The target was an IS1 family transposase from bacteria, or possibly one domain of it.

Target sequence: MNKLTTEKQVAVIASLVEGNSIRATARMTGVDKNTVMSLLVRAGKACKEYQDKTFVDLGCKVIQCDEIWSFCYAKAKNIPSGFHGVVGIGDVWTWVAIDAETKLVPHWHIGLRNAADATAFIKGLAPRLANRVQLTTDGHKAYVRAVEKAFRGNIDFSQLVKIYGEGPGPQGKYSPGECIGTREEIIVSGLCRITPCGL

Starting minibinder sequence: MSRIRKYIKYLLRQNFDDSDDDDDIDFDDDDDDDDDDDDKAKKKYLLRKEKFQIKLLLPRDLDSKILPEIIDKLN

This is the structural model for those sequences.
Amino acid sequence: MNKLTTEKQVAVIASLVEGNSIRATARMTGVDKNTVMSLLVRAGKACKEYQDKTFVDLGCKVIQCDEIWSFCYAKAKNIPSGFHGVVGIGDVWTWVAIDAETKLVPHWHIGLRNAADATAFIKGLAPRLANRVQLTTDGHKAYVRAVEKAFRGNIDFSQLVKIYGEGPGPQGKYSPGECIGTREEIIVSGLCRITPCGL
Amino acid sequence: MSRIRKYIKYLLRQNFDDSDDDDDIDFDDDDDDDDDDDDKAKKKYLLRKEKFQIKLLLPRDLDSKILPEIIDKLN
């Protein structure tokens, strides 16, 4: 590791960033596969430290949050007996915060799609922001409590709630129909604080 | 909105959902234990998280301040 030239380190990192596998990167750079893996871990840690140090006092004004499903090893419904709760097996949910103006991604969180992960995600986001922001999420109910805990009302918060047609039948009461649109639901607004309004 | 979300979704599929060239890669030569499926899955998951970490931070800023600072920490 510490015997690699800066040029080799840059080449390995650039190849991995472009989406090449560890094996392809090793072939292309002439760097040993185990060294590529070690460098990847160190670079990821350095990136995390850089983000934690520099993504503070961000001047973001409008933040959009999303949760993106993926999986590792097996989907949650297919997890073998005895592997439930094992890190790296099952559904993987990635929570992302995006500055709508700059397209910066100030914060993300990888975990499940439950209230604990929503809370961890929002609590990790809040300290990075210098200003009161407009936050917009999807209709995931876990955001409501998470945002309340992290911002204590010092935020403008809306959810884009999907509108569904009629479901598949009488026995499908927990089975919404197809999505036909969205509406914005305002959860928290500081309008009276911004404009000392006579409303 | 959609360009950044599509890009992030692409990165996640590339890093988690899709099969990869590294599925058969050995991690530190401890691949011979039957109860290590948890450990292999965890190690693979962690490597994929590190790939996502660098892919999210670095790709649009490789010729700026961020990459030199990362390289400096490696040395």
């Amino acid at each position: 590791m510490n015997k690699l030239t800066t040029e080799k380190q840059v080449a390995v990192i650039a190849s991995l960033v472009e989406g090449n596998s560890i094996r392809a990167t090793a072939r292309m750079t002439g760097v040993d596969k185990n060294t590529v893996m070690s460098l990847l871990v160190r670079a990821g840690k350095a990136c995390k430290e850089y983000q934690d140090k520099t993504f503070v006092d961000l001047g973001c004004k409008v933040i959009q949050c999303d949760e993106i499903w993926s999986f590792c090893y097996a989907k949650a419904k297919n997890i073998p007996s005895g592997f439930h709760g094992v890190v790296g097996i099952g559904d993987v949910w990635t929570w992302v915060a995006i500055d709508a103006e700059t397209k910066l991604v100030p914060h993300w969180h990888i975990g499940l799609r439950n209230a604990a992960d929503a809370t961890a995600f929002i609590k990790g986001l809040a300290p990075r922001l210098a200003n009161r922001v407009q936050l917009t999420t999807d209709g995931h109910k876990a955001y409501v409590r998470a945002v309340e805990k992290a911002f204590r009302g010092n935020i403008d918060f809306s959810q884009l709630v999907k509108i569904y047609g009629e479901g598949p039948g009488p026995q499908g009461k927990y089975s919404p129909g197809e999505c036909i649109g969205t509406r914005e639901e305002i959860i928290v607004s500081g309008l009276c604080r911004i404009t000392p309004c006579g409303l | 909105m959609s360009r950044i979300r599509k890009y992030i979704k692409y990165l996640l599929r590339q890093n988690f959902d899709d099969s990869d060239d590294d599925d058969d890669i050995d991690f530190d030569d401890d691949d011979d234990d039957d109860d290590d499926d948890d450990d292999k899955a965890k190690k693979k998951y962690l490597l994929r998280k590190e790939k996502f970490q660098i892919k999210l931070l670095l790709p649009r800023d490789l010729d700026s301040k961020i990459l030199p600072e990362i390289i400096d920490k490696l040395n």

Every structure and every effect on binding described here came from computation, not experiment.

## Round 1: Lys55Arg

The swap Lys55Arg, in the binder's second helix, was predicted to be favorable for binding. Lysine had rested against target Val17. Arginine kept that contact and added a hydrogen bond to the Val17 backbone, a plausible source of the gain, since its guanidinium group is a versatile donor to carbonyl oxygens. The variant became the parent sequence, the best design so far and the basis for further swaps.

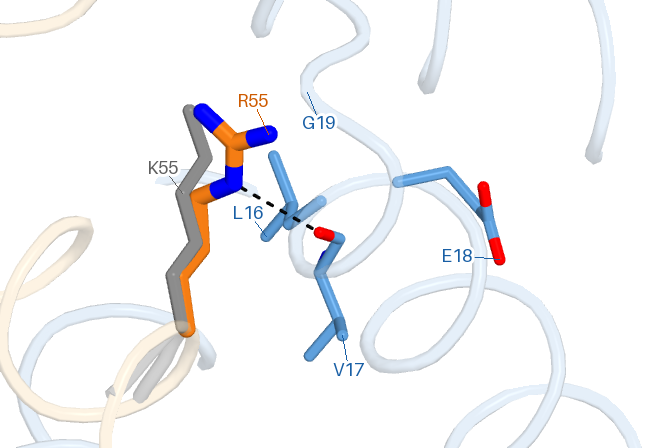
Lys55Arg beside target Val17 and Glu18, with the old side chain in gray, the new one in orange and target residues in blue. The close-ups each come from a single predicted structure, whose polar contacts are dashed; the discussion ignores those that don't recur across predictions.

## Round 2: Arg5Val and Phe27Tyr

With Arg5Val in the first helix and Phe27Tyr in the long acidic loop, predicted binding stayed put. Valine gave up a salt bridge to target Asp66, while position 27 went from grazing target Met37 to having no steady partner. A new salt bridge between binder Asp23 and target Lys75 may have offset the loss. Neither swap was kept.

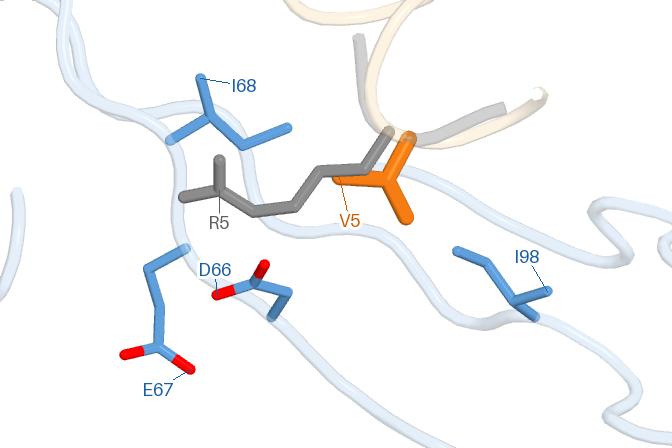
Arg5Val with target Asp66, Ile68 and Ile98.

## Round 3: Asp38Ser and Leu67Met

For the variant carrying Asp38Ser and Leu67Met, computed affinity stayed level with that of the parent sequence. In the second helix, serine lay against target Val86 as aspartate had. In the third, methionine settled more firmly on target Ile13 than leucine had. The closer contact brought no evident benefit, and the parent sequence stood.

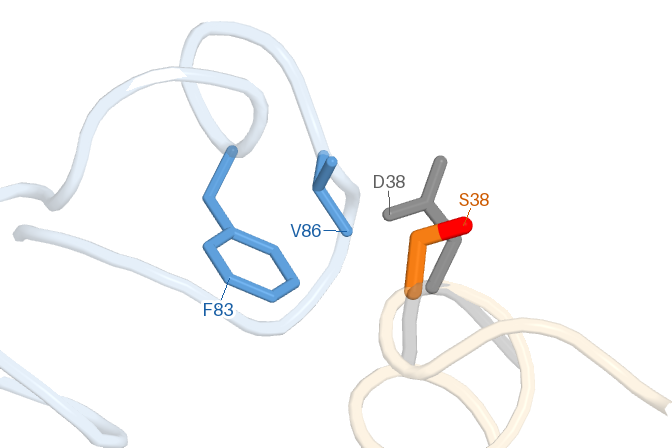
Asp38Ser near target Phe83 and Val86.

## Round 4: Leu74Tyr

Introducing Leu74Tyr at the end of the third helix decreased the binder's predicted affinity. Leucine had fitted against target Leu39 and Arg42, with its backbone hydrogen-bonded to Arg42. Tyrosine touched target Arg42 and Ala46 but lost both Leu39 and the hydrogen bond. The larger, flatter side chain probably could not sit in the same place, and the swap was dropped.

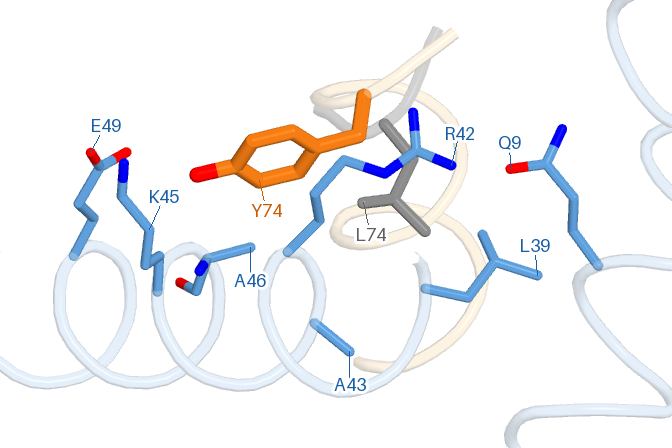
Leu74Tyr among target Leu39, Arg42 and Ala46.

## Round 5: Arg48Lys and Asp63Arg

The pairing of Arg48Lys with Asp63Arg was modelled as favorable for binding. In the third helix, Asp63 had lacked a steady partner, whereas arginine formed a salt bridge with target Glu18. In the second helix, lysine only brushed target Cys72, against which Arg48 had rested. Reversing the charge near an acidic residue seemed the likelier cause, although neither swap was tested alone. Both entered the parent sequence.

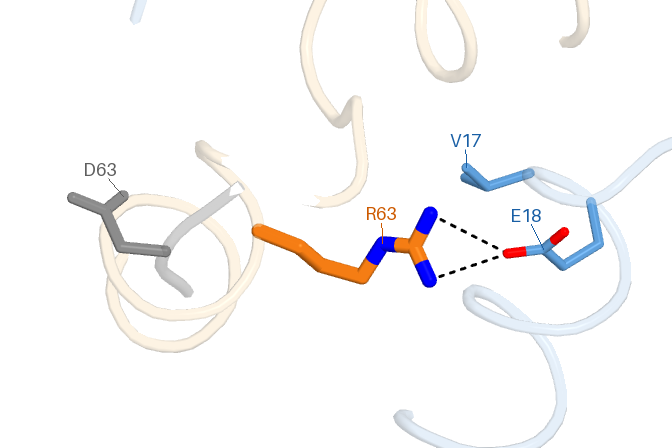
Asp63Arg near target Val17 and Glu18, with the old binder laid onto the new pose.

## Round 6: Ile25Asp and Leu74Asp

With Ile25Asp and Leu74Asp, predicted binding went down. Ile25, in the loop, had been surrounded by target Ile22, Arg23, Lys33 and Met37, and aspartate retained only a glancing contact with Arg23. Asp74 lost its hold on target Leu39 and Arg42. Each swap traded hydrophobic packing for a short carboxylate that is costly to bury, so either could have contributed. Both were discarded.

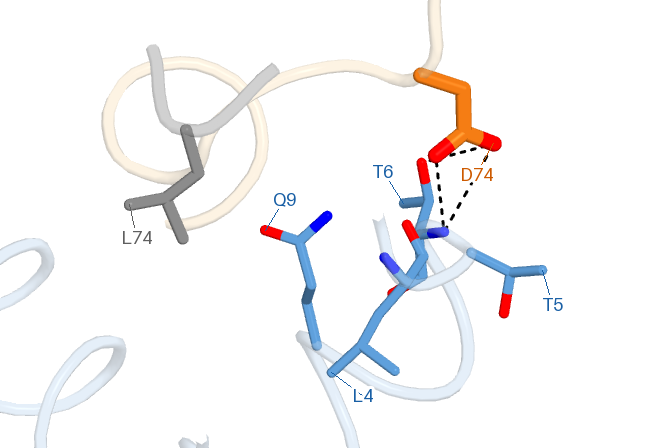
Leu74Asp near target Leu4, Thr5 and Thr6, with the old binder superimposed on the new pose.

## Round 7: Ile54Leu and Ile70Trp

For the variant with Ile54Leu and Ile70Trp, predicted affinity fell far below that of the parent sequence. These positions, in the second and third helices, converged on target Cys47. Leu54 exchanged target Leu40 for Ile13, and Trp70 kept target Ala46 and Cys47 but lost Tyr50. A bulky indole may have disturbed the close fit between helices, though the altered branching at position 54 could also have mattered. The pair was not carried forward.

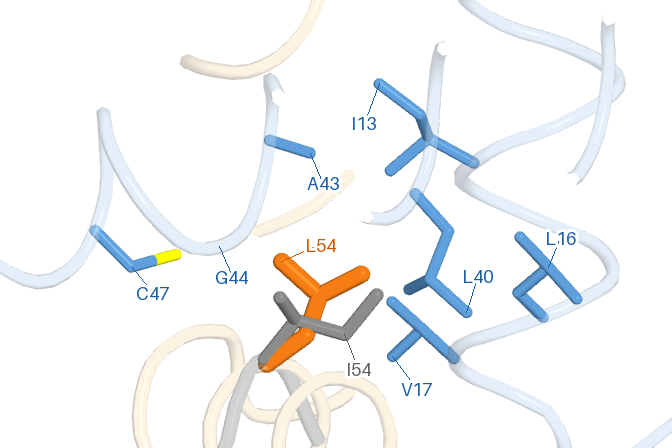
Ile54Leu among target Ile13, Val17, Leu40, Ala43 and Cys47.

## Round 8: Leu12Tyr and Asp26Ile

Introducing Leu12Tyr and Asp26Ile decreased the binder's computed affinity. In the first helix, tyrosine kept leucine's contacts with target Ile68 and Thr94, spread onto Trp69, Ser70 and Val92, and hydrogen-bonded to the Val92 backbone. In the loop, isoleucine lost aspartate's faint contacts, including those with target Arg23 and Lys33. The contacts did not clearly explain the decline, which came despite tyrosine's larger footprint. The parent sequence was retained.

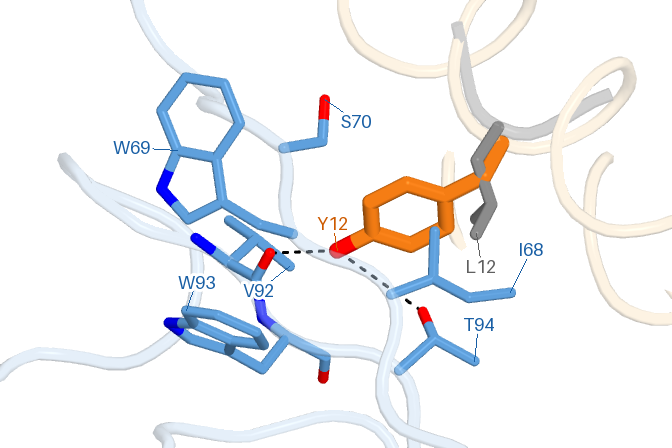
Leu12Tyr with target Ile68, Trp69, Ser70, Val92 and Thr94.

## Round 9: Ala41Trp

The swap Ala41Trp, in the second helix, had essentially no predicted effect on binding. Alanine had touched only target Ile89, and tryptophan also reached Tyr73 and Ala74. The site appeared to have room for a large ring without rewarding it, and alanine stayed.

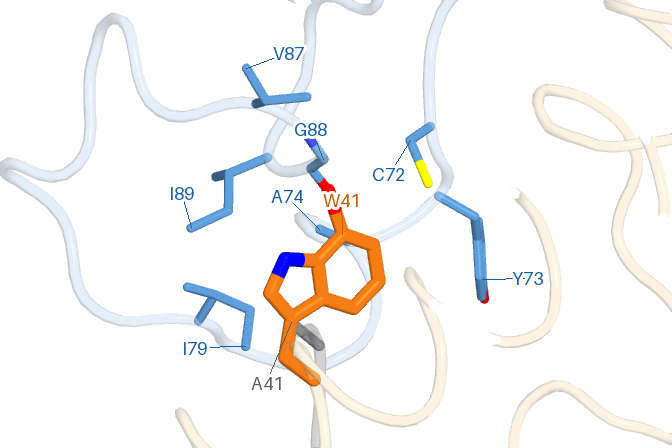
Ala41Trp beside target Tyr73, Ala74 and Ile89.

## Round 10: Tyr45Arg and Lys73Arg

With Tyr45Arg in the second helix and Lys73Arg in the third, modelled binding stayed put. Tyrosine had lain across target Val87, Gly88 and Val92, whereas Arg45 scarcely reached Val87. Arg73 left target Ala46 and came near the like charge of target Lys53. New contacts from binder Met1 and Tyr7 may have compensated for these apparent setbacks. Neither swap was adopted.

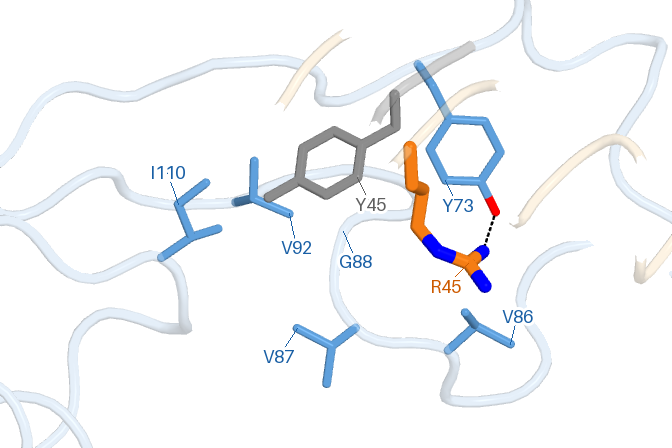
Tyr45Arg near target Val87, Gly88 and Val92.

## Round 11: Met1Leu and Ala41Tyr

For the variant combining Met1Leu and Ala41Tyr, expected affinity stayed level. At the binder's amino terminus, leucine kept target Gln64 and Ile98 and added Ala100. Tyr41 extended beyond target Ile89 to Tyr73, Phe83 and Val86. A second aromatic ring at this position had thus enlarged the contact with no net benefit, and the parent sequence was unchanged.

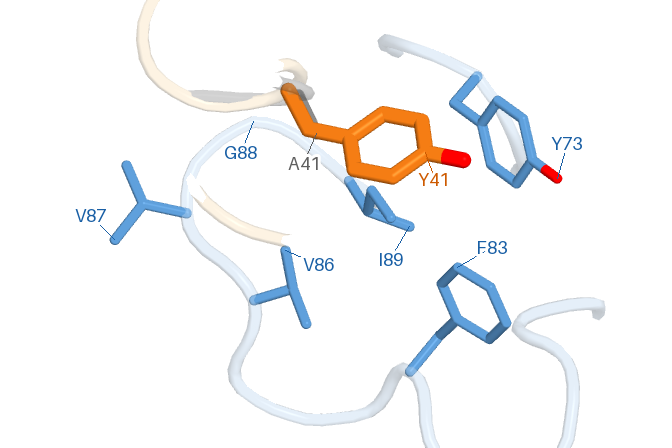
Ala41Tyr among target Tyr73, Phe83, Val86 and Ile89.

## Round 12: Tyr45Gln

Introducing Tyr45Gln decreased the binder's predicted affinity. Glutamine abandoned target Val87, Gly88 and Val92 and merely grazed Cys72. Removing a ring from this nonpolar patch was a plausible cost. Arginine had lost much the same packing in round 10 without a net penalty, however, so this reading required some compensation in that variant. Tyrosine was kept.

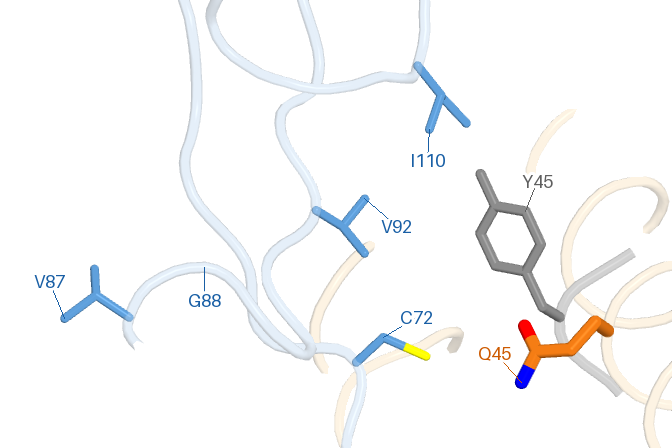
Tyr45Gln with target Cys72, Val87, Gly88 and Val92.

## Round 13: Lys49Leu

The swap Lys49Leu, in the second helix, was computed to be neutral for binding. Both side chains leaned on target Ile110. The hydrocarbon portion of lysine probably supplied all the nonpolar surface this contact needed, and it remained in the parent sequence.

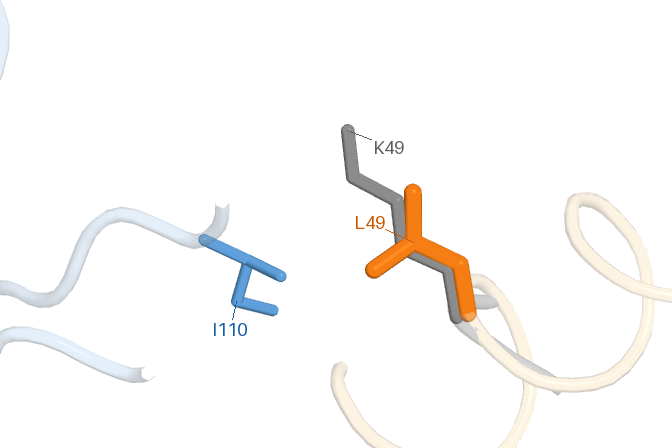
Lys49Leu beside target Ile110.

## Round 14: Asn75Gly

With Asn75Gly at the binder's carboxyl terminus, predicted binding held steady. Glycine lost the hydrogen bond that asparagine had made to target Gln9. Such a bond may be worth little at a chain end, where motion and water compete with it. The swap was not taken up.

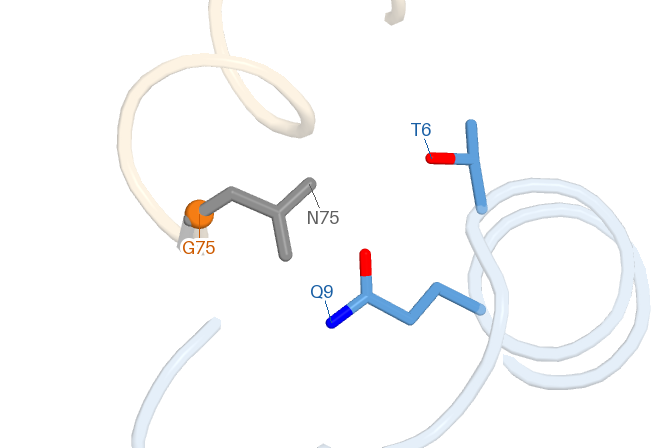
Asn75Gly near target Thr6 and Gln9.

## Round 15: Ile4Arg and Lys9Arg

For the variant with Ile4Arg and Lys9Arg, both in the first helix, modelled affinity stayed level. Arg4 kept target Val105 and exchanged contact with Ile98 for a hydrogen bond to the Lys103 backbone, perhaps an even trade. Arg9 rested on target Ile68 just as lysine had. The parent sequence stood.

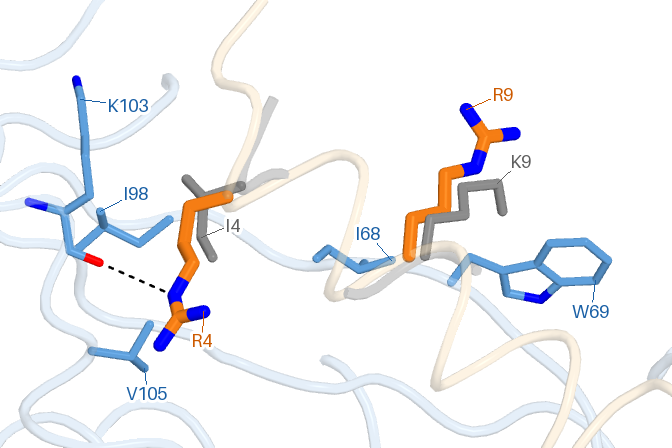
Ile4Arg and Lys9Arg with target Ile68, Ile98, Lys103 and Val105.

## Round 16: Phe52Arg and Lys73Ile

Introducing Phe52Arg and Lys73Ile increased the binder's predicted affinity. In the second helix, phenylalanine had touched target Thr94 and Ile110. Arginine let go of Ile110 but stayed against Thr94 and hydrogen-bonded to it. Ile73 kept target Ala46 and added Tyr50. A donor beside a threonine and a branched hydrocarbon beside an aromatic ring were both reasonable sources of the gain, and their shares could not be separated. Both joined the parent sequence.

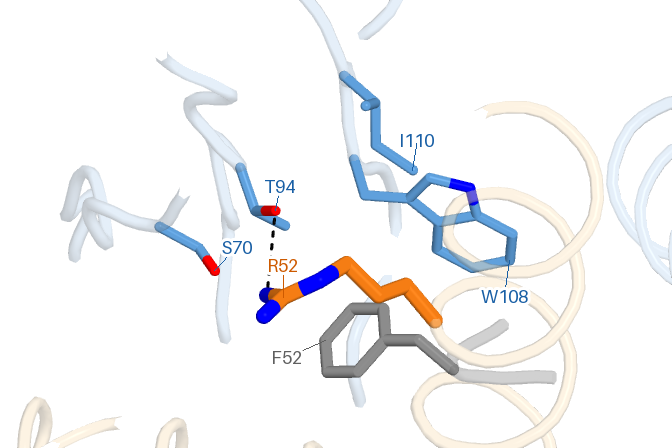
Phe52Arg among target Ser70, Thr94, Trp108 and Ile110.

## Round 17: Ile54Met

The swap Ile54Met had no appreciable effect on predicted binding. Methionine preserved contact with target Leu40, Ala43 and Cys47 and touched Leu16 in place of Val17. This hydrophobic site apparently accepted a flexible side chain of similar size, but without a gain the swap was not kept.

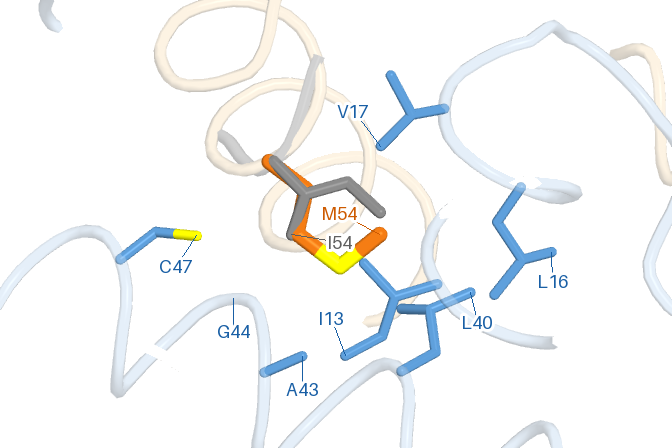
Ile54Met among target Leu16, Val17, Leu40, Ala43 and Cys47.

## Round 18: Asp26Ala and Glu50Val

With Asp26Ala and Glu50Val, computed binding stayed put. Position 26 only skimmed target Arg23, before and after. In the second helix, valine kept target Leu40 and Gly44 but lost Val41. Neither carboxylate appeared essential, and the parent sequence was left as it was.

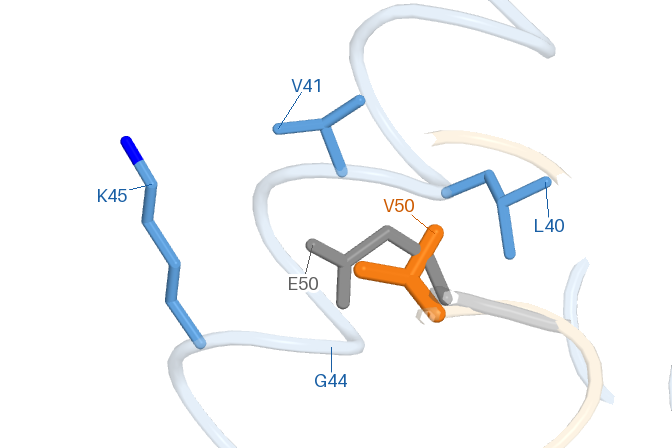
Glu50Val beside target Leu40, Val41 and Gly44.

## The resulting design

The best design was that of round 16, which carried Arg48Lys, Phe52Arg, Lys55Arg, Asp63Arg and Lys73Ile. It was predicted to bind far better than the starting minibinder, with a confidently modelled interface.

Final sequence: MSRIRKYIKYLLRQNFDDSDDDDDIDFDDDDDDDDDDDDKAKKKYLLKKEKRQIRLLLPRDLRSKILPEIIDILN

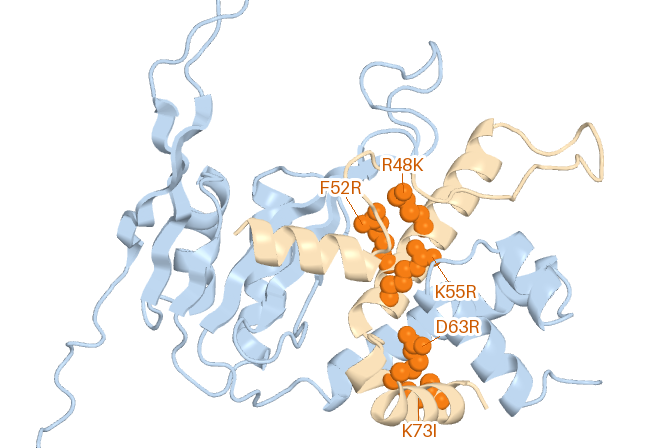
The whole final complex, with the target in pale blue, the binder in pale orange and side chains that differ from the start as orange spheres.

The predictions favored a binder that covered two largely nonpolar surfaces. On the target's helices, binder Ile54, Leu57, Ile70, Ile73 and Leu74 lay along the stretch from target Leu40 to Tyr50, where medium-sized aliphatic side chains seemed to fit well. On the target's strands, binder Ile8, Leu12 and Leu56 covered target Ile68, Thr94, Val96 and Trp108, with the ring of binder Tyr45 on target Gly88 and Val92. Several of these positions were never varied, so their roles were inferred from structure alone.

Around this packing, the favored design placed basic side chains beside polar partners. Binder Arg13, Arg60 and Arg63 formed salt bridges with target Glu18. Hydrogen bonds joined binder Lys48 to target Ser70, binder Arg52 to target Thr94, and binder Arg55 to the target backbone, by then at Leu16. Among the retained swaps, only Lys55Arg had been tested alone.

The predictions argued against tyrosine at position 74 and glutamine at position 45. They also disfavored three pairs: Ile25Asp with Leu74Asp, Leu12Tyr with Asp26Ile and, most strongly, Ile54Leu with Ile70Trp. Large rings at position 41 earned nothing, and the long acidic stretch made no steady contact in the final model. Overall, they favored keeping the aliphatic packing intact and giving nearby polar groups a partner over simply adding bulk.